# Mutating an antibody against a bacterial DUF2283 protein

The target was a bacterial DUF2283 domain-containing protein.

Target sequence: MTIEYSKEADAIYVYFKEEFVAKSKEIEDGVVIDFDEKGQLIGIEVLDVSQRFSLSDIVNVNIENLPVEAVSK

Starting antibody Fv, with each chain numbered sequentially: VH: EVQLVESGGGLVKPGGSLKLSCAASGFTISTSKMSWVRQSPEKRLEWVATINSRGGKTYYPDSVKGRFTISRDNAKNTLYLQMSSLRSDDTAIYYCTRRQVFSNSPAYWGQGTILTVSS VL: DIVVTQSPKFMSTSAGDRVSITCKARQDVGLNLNWYQQKPGQSPKLLIYRAKYRLTGVPDRFTGSGSGTDFTLTISSVQSEDVADYFCQQALGEVTTFGAGTKLELK

All structures and binding effects here were predicted by computation, and none was measured experimentally.

## Trial 1: heavy Ser53Leu

Heavy Ser53Leu left predicted affinity about the same. The serine in CDR-H2 had hydrogen-bonded to target Glu18 through both its backbone and its side chain. Leucine kept only the backbone bond, suggesting that the hydroxyl added little. The parent sequence, the best design so far, was retained.

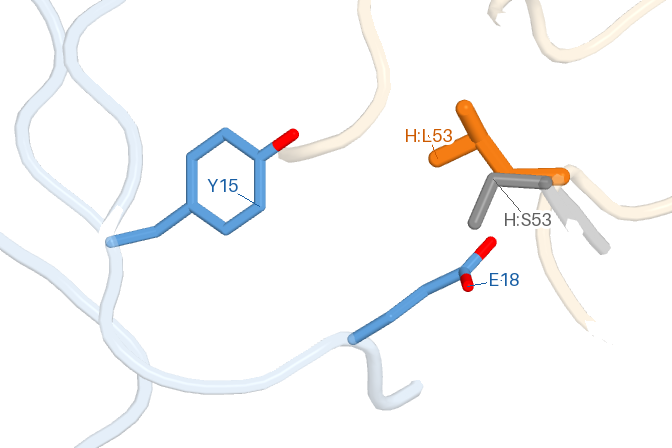
Heavy Ser53Leu near target Tyr15 and Glu18, with the old side chain gray, the new one orange and target residues blue. These views use one predicted model apiece and draw its polar contacts as dashes; some don't hold up in repeat predictions, and the text doesn't count them.

## Trial 2: heavy Phe102Pro

With heavy Phe102Pro in CDR-H3, predicted affinity held steady. Proline rested against target Tyr13 as phenylalanine had, so a small ring apparently sufficed in this setting. The mutation was not kept.

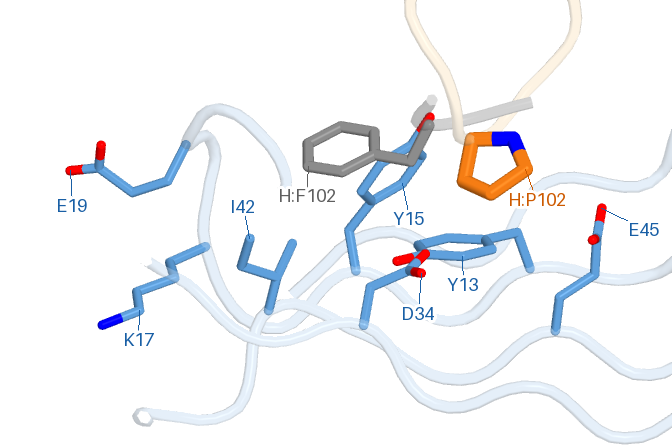
Heavy Phe102Pro among target Tyr13, Tyr15 and Ile42.

## Trial 3: heavy Arg99Thr/Val101Ala and light Tyr49Ser

Combining heavy Arg99Thr/Val101Ala with light Tyr49Ser barely moved predicted affinity. Neither residue at heavy 99 engaged the target consistently. The light framework serine gave up tyrosine's packing on target Ala9 and Leu47 and its hydrogen bond to Glu45.

Meanwhile, heavy Ala101 reached target Tyr13 and Tyr15, where valine had made no lasting contact, and heavy Phe102 gained a backbone bond to target Val21. Gains may have offset losses, and the parent sequence stayed.

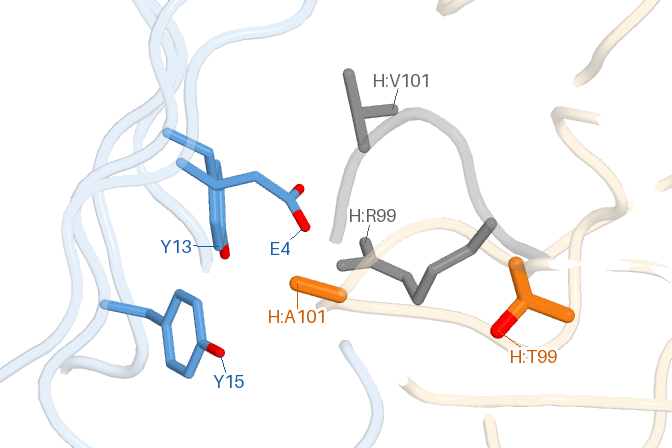
Heavy Arg99Thr/Val101Ala near target Glu4, Tyr13 and Tyr15, with the old binder overlaid on the new pose.

## Trial 4: light Leu92Phe

Light Leu92Phe lowered predicted affinity and was discarded. Leucine in CDR-L3 had lain against target Val21 and Ala22, but phenylalanine kept only Ala22. A broad ring probably fitted this patch less well than a branched chain. Heavy Gln100 also lost its hydrogen bond to target Ser6.

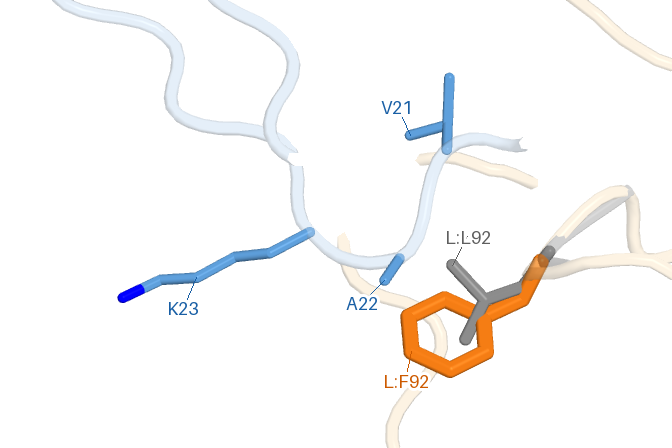
Light Leu92Phe beside target Val21, Ala22 and Lys23.

## Trial 5: heavy Asn104Gln and light Tyr53Gly/Gly93Arg

Predicted affinity fell sharply with heavy Asn104Gln and light Tyr53Gly/Gly93Arg, and the set was dropped. The complex could not be placed reliably, leaving only the old contacts as clues.

Heavy Asn104 had merely grazed target Phe20. Light Tyr53 had covered target Gly30 and Leu47, and light Gly93 had bonded backbone to backbone with target Val21. Removing the ring or crowding that backbone pairing could each have hurt.

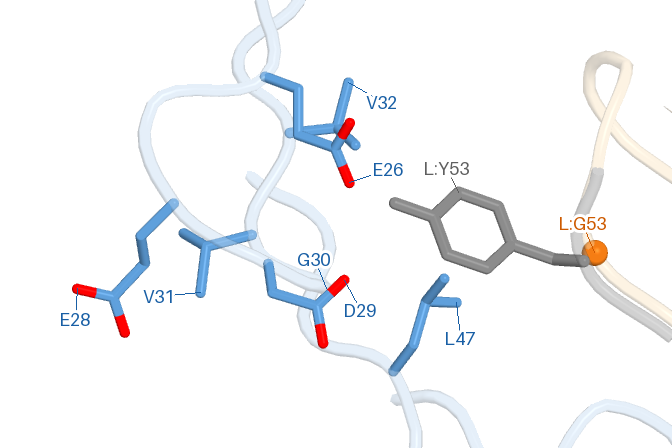
Light Tyr53Gly near target Glu26, Gly30 and Leu47.

## Trial 6: light Tyr53Phe

Light Tyr53Phe made little difference to predicted affinity and was not adopted. Without its hydroxyl, this CDR-L2 residue lost hydrogen bonds to target Glu26 and the Gly30 backbone, while the ring sat against Val32 and Leu47. Hydrophobic coverage seemed to matter more here than those bonds.

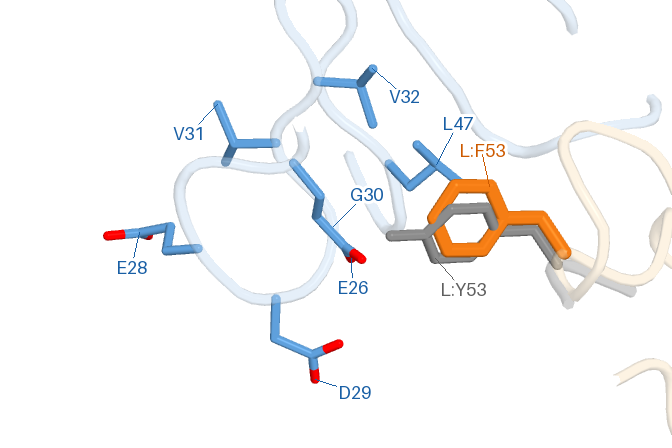
Light Tyr53Phe near target Glu26, Gly30, Val32 and Leu47.

## Trial 7: heavy Tyr59Phe and light Tyr53His/Leu55Tyr

Heavy Tyr59Phe with light Tyr53His/Leu55Tyr reduced predicted affinity, so the parent sequence stood. Heavy 59 still met target Phe20, and light 55 still met target Glu8. Light His53, smaller and more polar than tyrosine, retained only target Leu47, while light Tyr49 traded its bond to target Glu45 for one to the Ala9 backbone. Thinner coverage by histidine was a plausible cause, though it was not isolated.

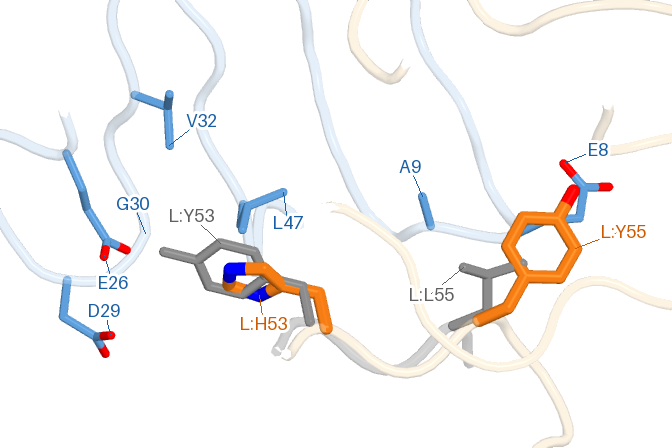
Light Tyr53His/Leu55Tyr near target Glu8, Ala9, Glu26 and Leu47.

## Trial 8: heavy Gln100Leu

Predicted affinity rose with heavy Gln100Leu. Glutamine in CDR-H3 had hydrogen-bonded to target Ser6, whereas leucine settled against Ala9. A polar group must shed water to form an interface bond, so covering alanine's methyl group may have been the better bargain. This variant became the parent sequence.

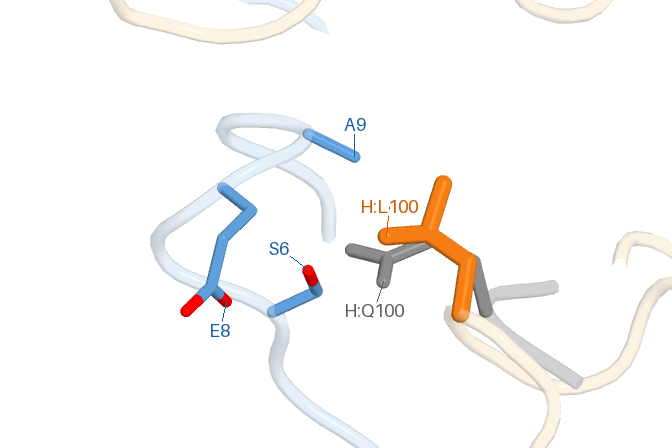
Heavy Gln100Leu beside target Ser6, Glu8 and Ala9.

## Trial 9: light Tyr49Leu/Leu55Tyr/Gly93Pro

Light Tyr49Leu/Leu55Tyr/Gly93Pro caused a large fall in predicted affinity and was rejected. Light Leu49 preserved the packing on target Ala9 and Leu47, and light Tyr55 made fuller contact with target Glu8 and Ala9. Light Pro93, however, lost the backbone bond to target Val21. Proline lacks an amide hydrogen and restricts backbone shape, making it the likeliest culprit, although the other mutations may have contributed.

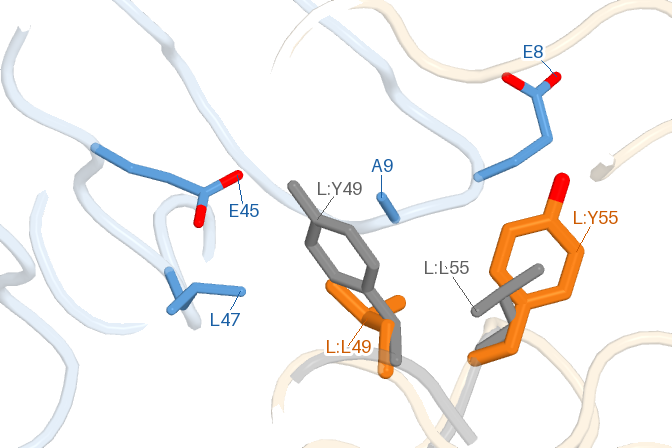
Light Tyr49Leu/Leu55Tyr near target Glu8, Ala9, Glu45 and Leu47.

## Trial 10: light Asn32Leu

After light Asn32Leu in CDR-L1, predicted affinity declined. Asparagine's hydrogen bond to target Ser24 gave way to packing on Ser24 and Val21, and light Leu92 lost its own contact with Val21. Leucine may have denied the serine a polar partner while disturbing a neighbor. Asparagine was retained.

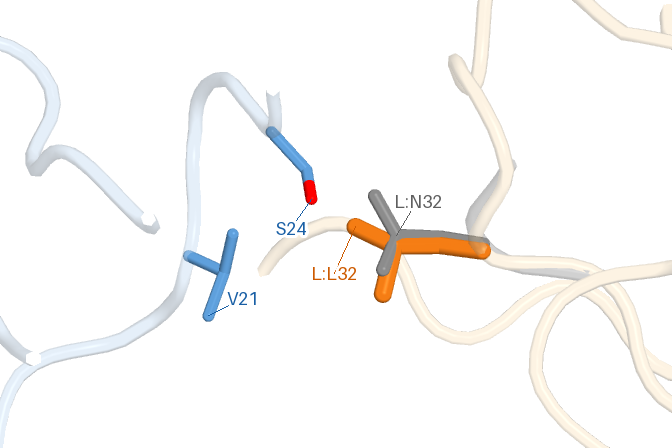
Light Asn32Leu beside target Val21 and Ser24.

## Trial 11: heavy Ser53Ala/Gly55Arg/Phe102Pro

Heavy Ser53Ala/Gly55Arg/Phe102Pro lowered predicted affinity and was set aside. Alanine bonded to target Glu18 through its backbone alone, and heavy 55 had no persistent contact before or after. In this parent sequence, heavy Phe102 had touched target Tyr13, Tyr15 and Ile42 and made a backbone bond to Glu4. Proline met only Tyr13 and Val21, a loss that could have contributed.

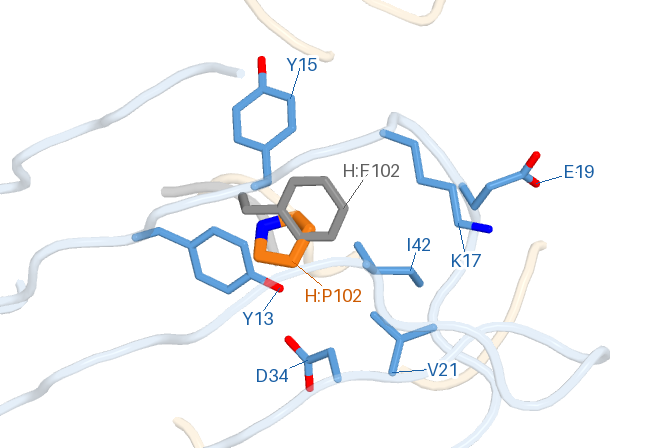
Heavy Phe102Pro near target Tyr13, Tyr15, Val21 and Ile42.

## Trial 12: heavy Phe102Pro

On its own, heavy Phe102Pro also made predicted affinity fall, so phenylalanine stayed. Proline touched target Tyr13, Tyr15 and Val21 but lost Ile42 and the backbone bond to Glu4. The same mutation had been neutral in trial 2. With heavy Leu100 present, phenylalanine made broader contacts and apparently had more to lose.

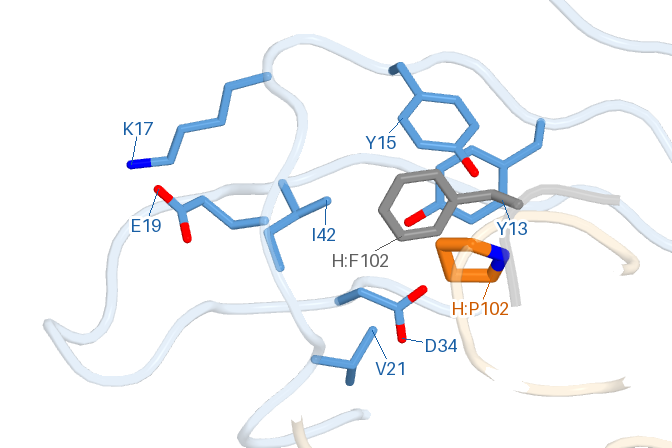
Heavy Phe102Pro among target Tyr13, Tyr15, Val21 and Ile42.

## Trial 13: heavy Lys33Arg/Val101Phe and light Leu92Ile

Heavy Lys33Arg/Val101Phe with light Leu92Ile raised predicted affinity, and all were carried into the new parent sequence. In CDR-H1, lysine had only brushed target Glu18 and Phe20. Arginine, with its longer reach and flat charged tip, formed a salt bridge with Glu18, bonded to the Glu19 backbone and lay against Phe20.

Heavy Phe101 extended valine's contacts with target Glu4 and Tyr13 to Ser6, Ala11 and Glu45, and heavy Arg98 regained a salt bridge to target Glu4. Light Ile92 kept leucine's partners. The contacts pointed toward the heavy mutations, but neither was tested alone.

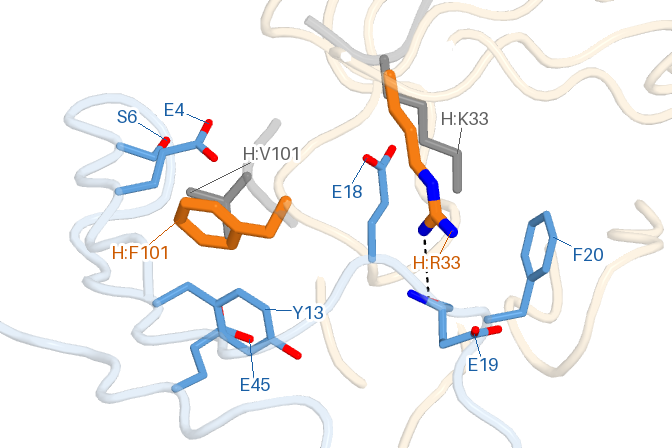
Heavy Lys33Arg/Val101Phe near target Glu4, Tyr13, Glu18 and Phe20.

## Trial 14: heavy Arg99Glu and light Asn32Leu/Arg50Gly

Predicted affinity dropped with heavy Arg99Glu and light Asn32Leu/Arg50Gly, leaving the parent sequence in place. Heavy 99 remained without a steady partner, and light Leu32 again lost the bond to target Ser24. Glycine at light 50 in CDR-L2 removed salt bridges to target Asp34 and Glu45 along with packing on Val32. Heavy Arg33 also lost its bridge to target Glu18, so several losses may have added up.

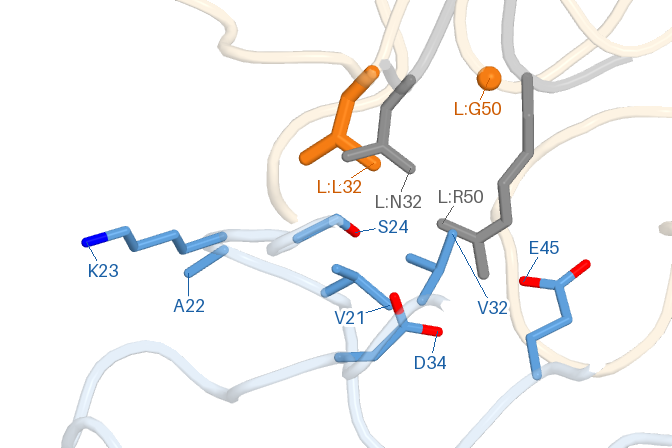
Light Asn32Leu/Arg50Gly near target Ser24, Val32, Asp34 and Glu45.

## Trial 15: light Arg50Ile

Light Arg50Ile sent predicted affinity down steeply and was not kept. Isoleucine still touched target Val32 but could not pair with Asp34 or Glu45, which suggested that the positive charge was important. The fall was larger than in trial 14, perhaps because a hydrophobic side chain shielded the unpaired acids from water more than glycine did.

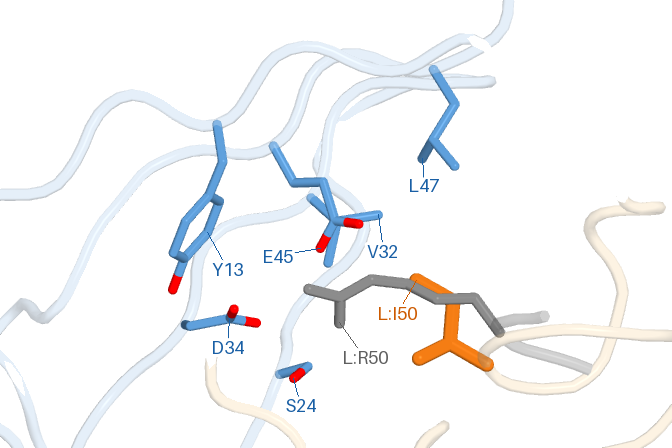
Light Arg50Ile near target Val32, Asp34 and Glu45.

## Trial 16: heavy Tyr108Glu and light Tyr53Asn/Ile92Val

Heavy Tyr108Glu with light Tyr53Asn/Ile92Val decreased predicted affinity and was discarded. In CDR-H3, tyrosine's hydrogen bond and packing with target Glu8 were replaced by a nearby like charge. Light Asn53 kept only target Leu47, and light Val92 lost target Val21. Heavy Arg33 also shifted from target Glu18 to Glu4. Repulsion and reduced packing were both plausible causes.

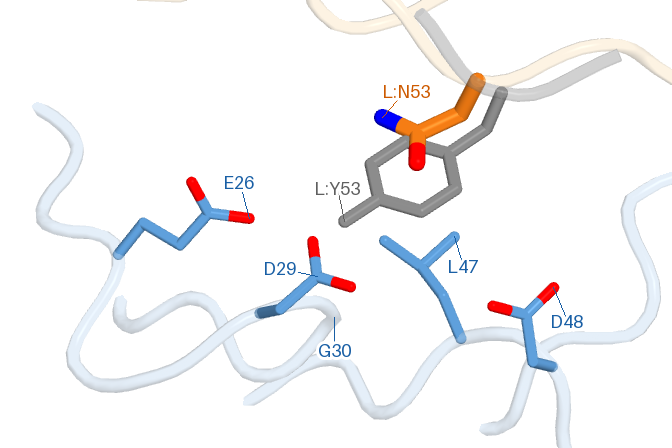
Light Tyr53Asn near target Glu26, Gly30, Leu47 and Asp48.

## What the predictions favor for this target

The best design came from trial 13 and carried heavy Lys33Arg/Gln100Leu/Val101Phe and light Leu92Ile. Its interface was modelled with confidence, and its predicted affinity was far above that of the starting antibody.

Final sequence: VH: EVQLVESGGGLVKPGGSLKLSCAASGFTISTSRMSWVRQSPEKRLEWVATINSRGGKTYYPDSVKGRFTISRDNAKNTLYLQMSSLRSDDTAIYYCTRRLFFSNSPAYWGQGTILTVSS VL: DIVVTQSPKFMSTSAGDRVSITCKARQDVGLNLNWYQQKPGQSPKLLIYRAKYRLTGVPDRFTGSGSGTDFTLTISSVQSEDVADYFCQQAIGEVTTFGAGTKLELK

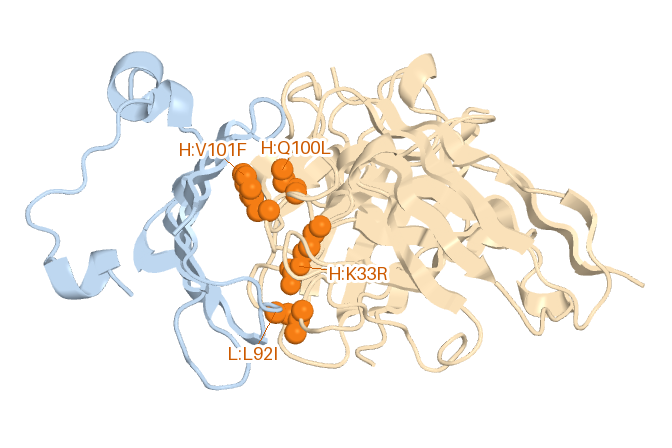
The final complex, with the target pale blue, the binder pale orange and the mutated side chains as orange spheres.

The predictions favored positive charges facing the target's acids. The clearest case was light Arg50 against target Asp34 and Glu45. Heavy Arg33 and Arg98 paired with target Glu18 and Glu4, and light Lys52 with target Glu26 and Asp29, though their separate contributions were untested.

Between those charges, hydrophobic packing was preferred: heavy Leu100 on target Ala9, and heavy Phe101 and Phe102 by target Tyr13 and Tyr15. Tyrosine or phenylalanine suited light 53 over target Leu47, as leucine or isoleucine suited light 92 at target Val21 and Ala22. Light Asn32 supplied a polar partner for target Ser24, and light Gly93 paired with the target's Val21 backbone.

The predictions argued against removing the charge at light 50, and against leucine at light 32, phenylalanine at light 92 or proline at heavy 102 once Leu100 was present. On the weaker evidence of combined mutations, they also discouraged shrinking light 53, replacing light Gly93 with proline or arginine, and placing an acid beside target Glu8.